A leucine surrounded by lysines marks this site on large ribosomal subunit protein bL12, an oily spot on a charged surface. The site also takes in the target's largely hydrophobic N-terminal helices, and the design facing it is a two-helix minibinder of 84 residues. All structures and binding effects here come from computer prediction, not from laboratory measurement.

Target sequence: MADLKQFAEQLVNLTVKEVNELATILKDEYGIEPAAAAVVVAAGGGDGAAEEAQTEFTVVLKDAGASKLAVVKLVKELTGLGLKEAKDVVDGAPSNVKEGVSKEEAEGLKKSLEEAGATVELK

Starting binder: SYYFMNFLLAYIERERLRRLAREVLDKMLRREMREEEEFIRDEKGKGLSEEDEREVRRLFEETRMLIIEVIYGPFKIVEREMNN

In silico complex, binder last:
Amino acid sequence: MADLKQFAEQLVNLTVKEVNELATILKDEYGIEPAAAAVVVAAGGGDGAAEEAQTEFTVVLKDAGASKLAVVKLVKELTGLGLKEAKDVVDGAPSNVKEGVSKEEAEGLKKSLEEAGATVELK
Amino acid sequence: SYYFMNFLLAYIERERLRRLAREVLDKMLRREMREEEEFIRDEKGKGLSEEDEREVRRLFEETRMLIIEVIYGPFKIVEREMNN
Repeated sequence: MADLKQFAEQLVNLTVKEVNELATILKDEYGIEPAAAAVVVAAGGGDGAAEEAQTEFTVVLKDAGASKLAVVKLVKELTGLGLKEAKDVVDGAPSNVKEGVSKEEAEGLKKSLEEAGATVELK
Repeated sequence: SYYFMNFLLAYIERERLRRLAREVLDKMLRREMREEEEFIRDEKGKGLSEEDEREVRRLFEETRMLIIEVIYGPFKIVEREMNN
């Protein structure tokens, strides 16, 4: 019934990030779990903090530091991007790694990136 | 009978879909392989170590494996059920 040629063209043009998102949809909505999904899902648990300050943070990579490849790998894992796209994010620093995350998640991401040698700011 | 003909037609359509999925997968994997070689070539100009090259190749391999499971994995499940 569907135009399979157009469908095939859409599939061929999927980015790695979109493939990761599709893997999540297949698992969550259809129960298809071939354990090969490399999707990094940030635990979006509630932030128990009842602070009146900012509740959503942006993790900004200010500088990759000396271990650029280690930072690129980590950005790939945190964002679901392909390795080339993750490198582009790192090369374009200052750049946003992740937006709209809780304070606790943002601090965890900052710590992980700083352990890899990056300079990170939360805003 | 109509039942047998409908079954045969459904089987033929599944084979067409399976072949289409393989062709899609082949194109996507070839693109990823070209991207890997381009990435490594560019990084070697910046002093990529042998250890780092192995890690980059491993990461691209993981991406190709993900693509395989997402694109073709559902068809492997259907194929096994038809063969059993």

Each step modifies the best binder so far, called the parent.

## Step 1: I67→T

The binder's I67, in helix 2, rests against target V19. What does I67→T do to binding strength? Predicted strength falls sharply, and the parent stays. The variant cannot be placed reliably, perhaps because a smaller, polar side chain suits this hydrophobic spot poorly.

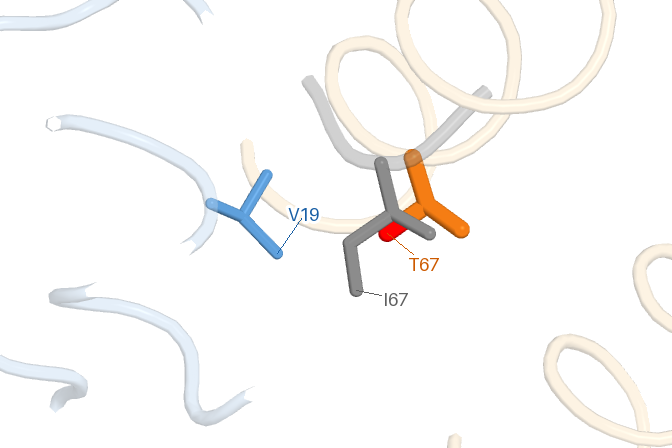
I67→T near target V19, overlaid on the parent's pose, with the old side chain gray, the new one orange and target residues blue. The close-ups each come from a single predicted structure, whose polar contacts are dashed; only those that persist from model to model count as bonds in the text.

## Step 2: V56→L and R58→E

Binder V56 touches target L69 and L83, while R58 lies near the similarly charged target K73. Which binds more tightly, the parent or the variant with V56→L and R58→E? The parent, by a wide predicted margin. No dependable pose emerges, and neither replacement can be blamed alone.

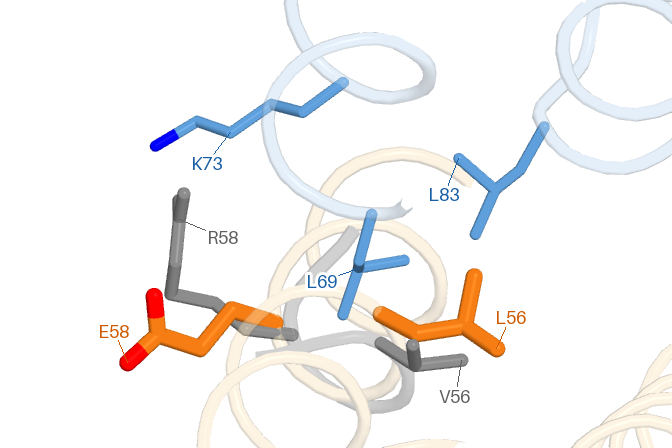
V56→L and R58→E on the parent's pose, with target L69, K73 and L83.

## Step 3: E55→D and I67→R

Binder E55 forms a salt bridge with target K73, and I67 meets target V19. How would affinity compare with E55→D and I67→R? It is computed to be far lower, with no trustworthy pose. A charge beside V19 may be costly, though the shorter acid could also contribute.

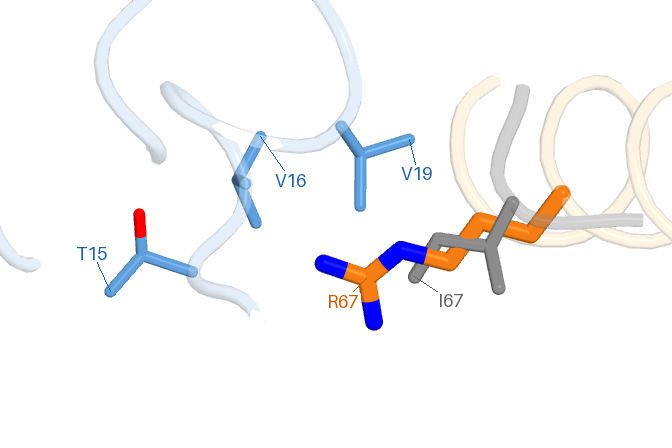
I67→R on the parent's pose, with target T15, V16 and V19.

## Step 4: L66→R and I67→M

Binder L66 touches target V19, N20 and A37, sharing V19 with its neighbor I67. Are L66→R and I67→M harmful together? Yes, severely so in the prediction, which leaves the binder's placement uncertain. The pair probably disturbs the hydrophobic cover over V19.

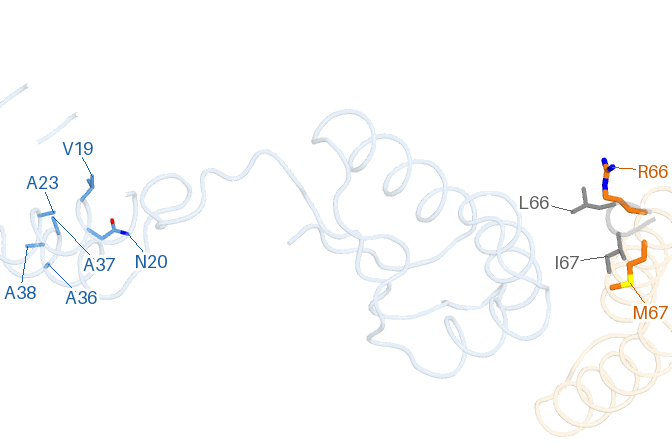
L66→R and I67→M, with target V19, N20, A23 and A37.

## Step 5: E35→W

In binder helix 1, E35 leans on target K84, close to the negative target E85. How does E35→W affect binding? Predicted strength is about the same, so the parent stays. Tryptophan keeps the K84 contact and removes the like-charge pairing, but binder F39 loses K84, possibly offsetting any benefit.

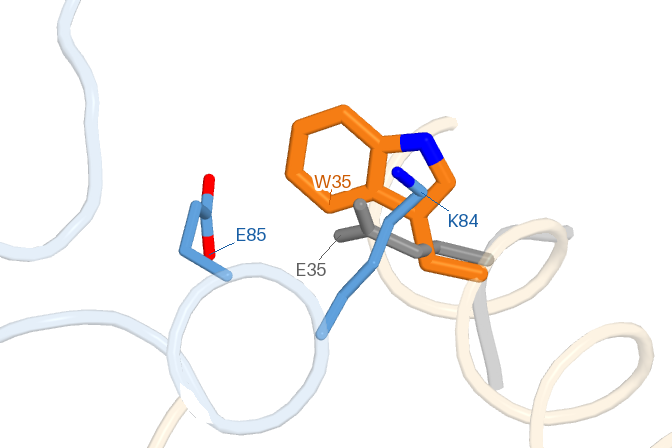
E35→W beside target K84 and E85.

## Step 6: E69→R

Binder E69 lies against target P34 and A36. Does the E69→R variant or the parent bind more tightly? Neither; they look equivalent as modelled. Arginine retains only A36, and the tolerated reversal suggests that charge matters little here.

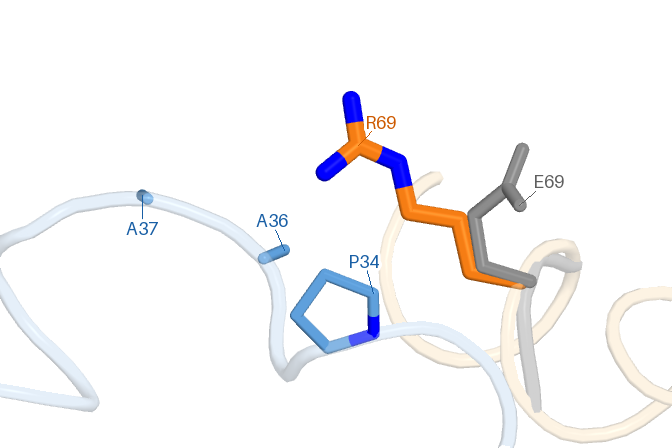
E69→R with target P34, A36 and A37.

## Step 7: T63→E

Binder T63, in helix 2, touches target V16. If T63→E is the only difference, how does affinity compare? Predicted affinity is higher, and this variant becomes the parent.

Glutamate keeps V16 and reaches target K76, G82 and L83, forming a salt bridge to K76 and a hydrogen bond to the L83 backbone. Binder E43 also pairs with target K68. These polar links likely outweigh some packing lost elsewhere.

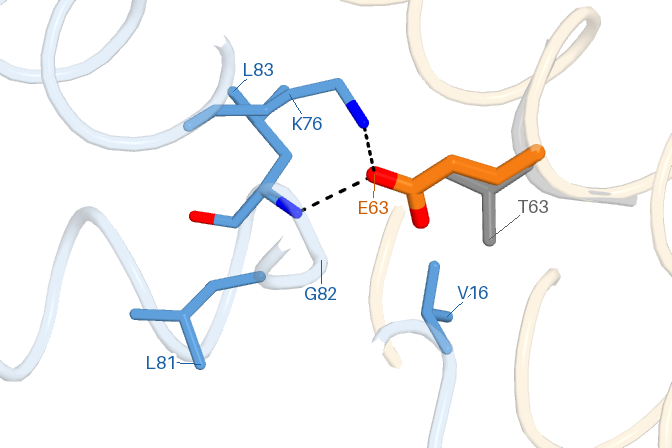
T63→E among target V16, K76, G82 and L83.

## Step 8: R16→L and E63→D

Binder R16 grazes target M1 and L4, while E63 links target V16, K76, G82 and L83. Do R16→L and E63→D hurt binding? Yes, predicted binding weakens, and both are dropped.

L16 finds no lasting partner. D63 keeps the salt bridge and hydrogen bond but packs only against G82, and binder L17 and L20 lose target L4. Aspartate may be too short to fill the space, although its effect is not isolated.

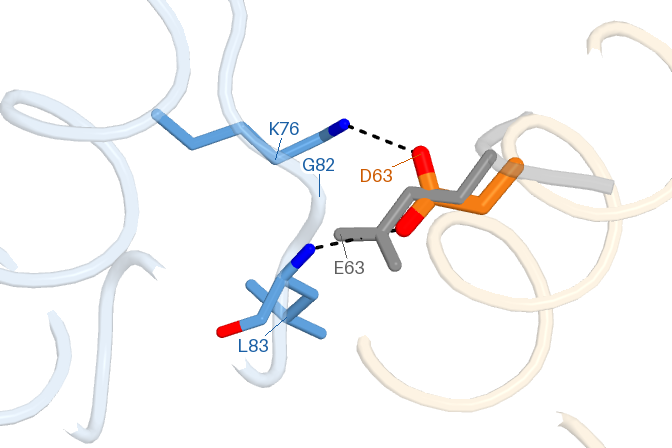
E63→D with target K76, G82 and L83, the parent overlaid on the new pose.

## Step 9: V56→W

Binder V56 now contacts only target L69. What is the impact of V56→W? Computed binding strength decreases, so valine stays. Tryptophan reaches target L69, V72 and L83, but binder F39 loses L83 and binder E35 loses target K84. The bulky ring may crowd helix 1 away.

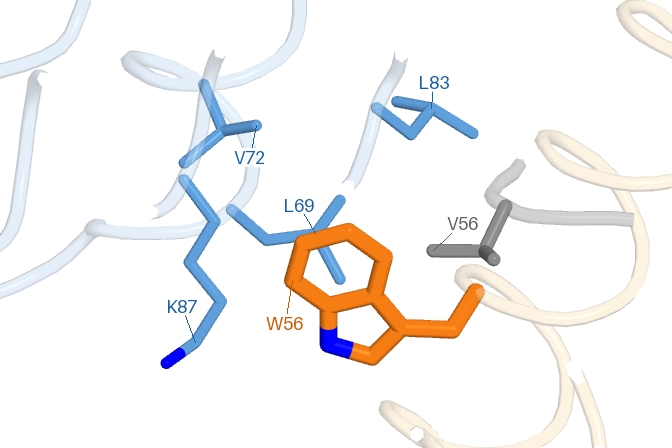
V56→W with target L69, V72, L83 and K87.

## Step 10: R31→Y

Binder R31 hydrogen-bonds to the backbone of target V12 and L14. Which holds tighter, the R31→Y variant or the parent? The parent is predicted to, by far.

Tyrosine makes no stable contact and the binder shifts. Its N-terminal end meets target F7, L26 and I32, while its L17 and L20 leave target L4. Arginine's long reach and hydrogen-bond donors probably keep helix 1 in register.

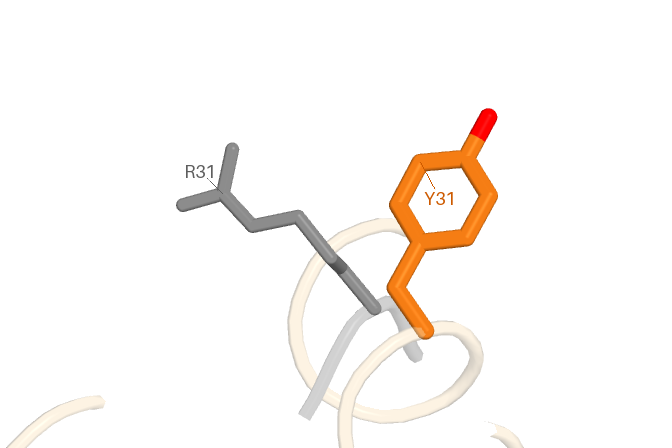
R31→Y, the parent overlaid on the new pose, with no target residue near enough to draw.

## Step 11: L20→I

Binder L20 sits against target L4 and A8. How would affinity change with L20→I alone? Expected affinity is roughly unchanged, and leucine stays. Isoleucine keeps L4 but loses A8, suggesting some latitude in hydrophobic shape.

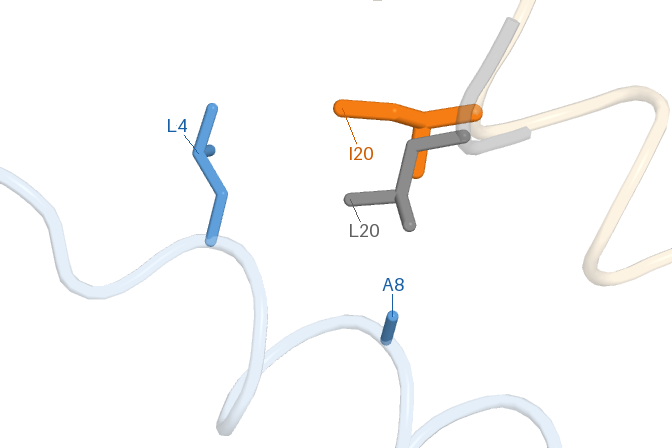
L20→I beside target L4 and A8.

## Step 12: E35→Q and F39→Y

Binder E35 touches target K84 near E85, and binder F39 meets target L69, L83 and K87. Are E35→Q and F39→Y deleterious? No, they are predicted to help, and both carry forward.

Q35 keeps K84 without a charge to repel E85. Y39 lies against L83, K84 and K87, and binder E55 picks up L69. Removing the charge with tryptophan brought no gain, so tyrosine may matter, but the credit cannot be divided.

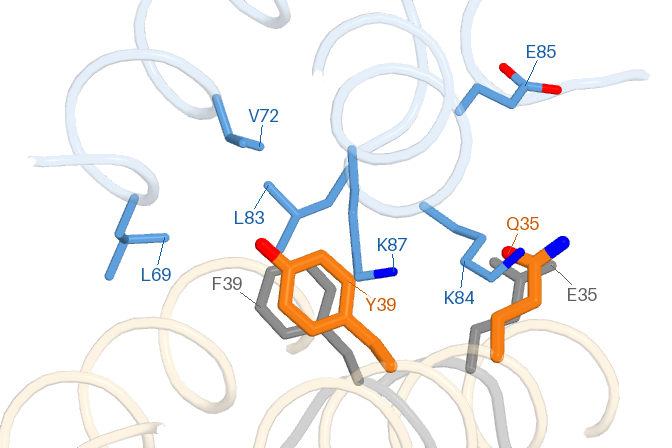
E35→Q and F39→Y with target L69, L83, K84, E85 and K87.

## Step 13: P74→A

Binder P74, within helix 2, has no consistent target contact. What does P74→A do to binding? Predicted strength increases, giving a new parent.

Alanine only brushes target F7 and L26, but binder F75 gains target F7 and L11, and binder M28 also gains L11. Binder E63 gives up some packing. Proline interrupts a helix's backbone hydrogen bonds, so removing it plausibly seats this segment better.

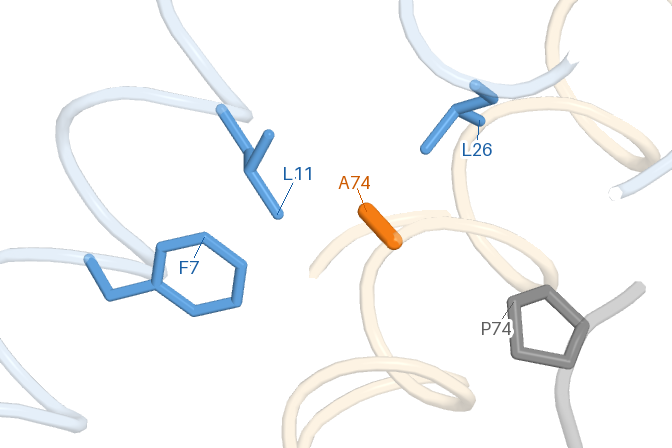
P74→A with target F7, L11 and L26, the parent overlaid on the new pose.

## Step 14: E38→L and L66→A

Binder E38 touches target K84, and binder L66 covers target V19. Between the parent and a variant with E38→L and L66→A, which binds more tightly? The prediction strongly favors the parent and gives the variant no reliable pose. Lost bulk over V19 or a lost acid near K84 could be responsible.

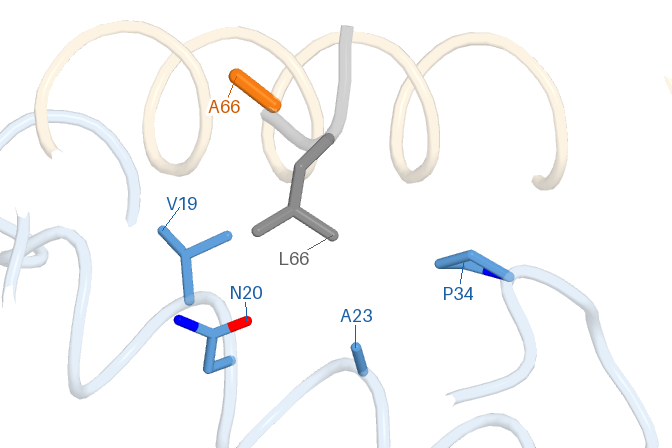
L66→A on the parent's pose, with target V19, N20, A23 and P34.

## Step 15: M28→L

Binder M28 nestles against target L11 and V12. How would a version with M28→L compare? Its modelled affinity is comparable, and the parent stays. Leucine keeps only V12, and binder R31 loses its hydrogen bond to that residue. The contacts do not explain why this costs so little.

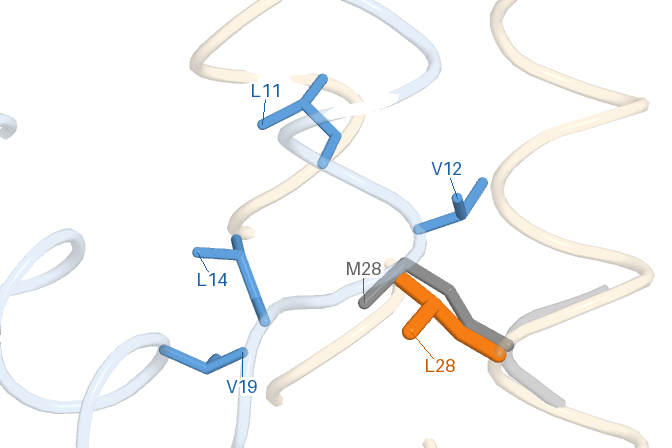
M28→L with target L11, V12, L14 and V19.

## Step 16: K76→Y

The binder's own K76 just skims target I32. Is K76→Y detrimental? No, it is predicted to be neutral, and is not kept. Tyrosine settles against I32 while binder I77 loses target L26, perhaps an even trade.

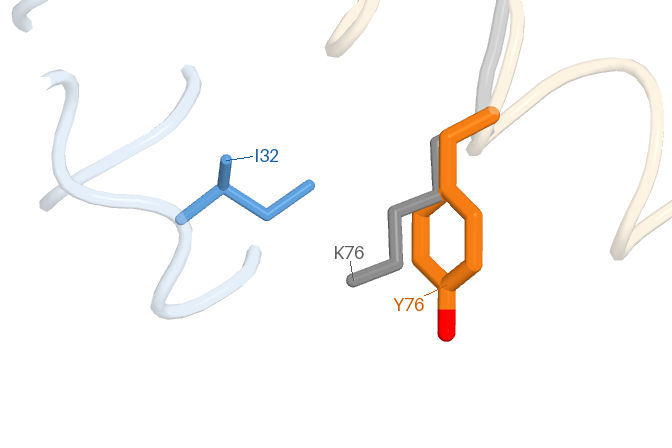
Binder K76→Y beside target I32.

## What this target wants

The best design comes from step 13 and carries E35→Q, F39→Y, T63→E and P74→A. It is predicted to bind far better than the start, with a confidently modelled interface.

Final binder: SYYFMNFLLAYIERERLRRLAREVLDKMLRREMRQEEEYIRDEKGKGLSEEDEREVRRLFEEERMLIIEVIYGAFKIVEREMNN

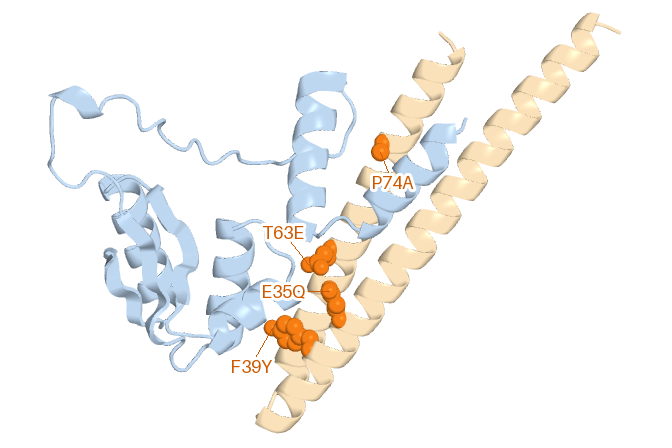
The final complex, with the target pale blue, the binder pale orange and side chains changed from the start as orange spheres.

Along the target's N-terminal helices, the predictions favor a hydrophobic binder face: L17, L20, V24 and M28 from helix 1, and L66, I67, V70, I71, F75 and I77 from helix 2. They prefer alanine to proline at binder position 74, and an arginine at 31 that bonds to the target backbone.

Around target L83, they favor hydrophobic packing from binder Y39, L59 and F60, with Y39 accompanied by a neutral Q35. Acids at binder positions 42, 43, 55 and 63 pair with the surrounding target lysines, and glutamate at 63 also reaches the L83 backbone.

The predictions argue against tryptophan at binder position 56, tyrosine at 31, and disturbing L66 or I67. Every variant altering either of those two fares far worse, though only I67→T is tested alone. Binder positions 20, 28, 69 and 76 tolerate the replacements tried, without a predicted gain.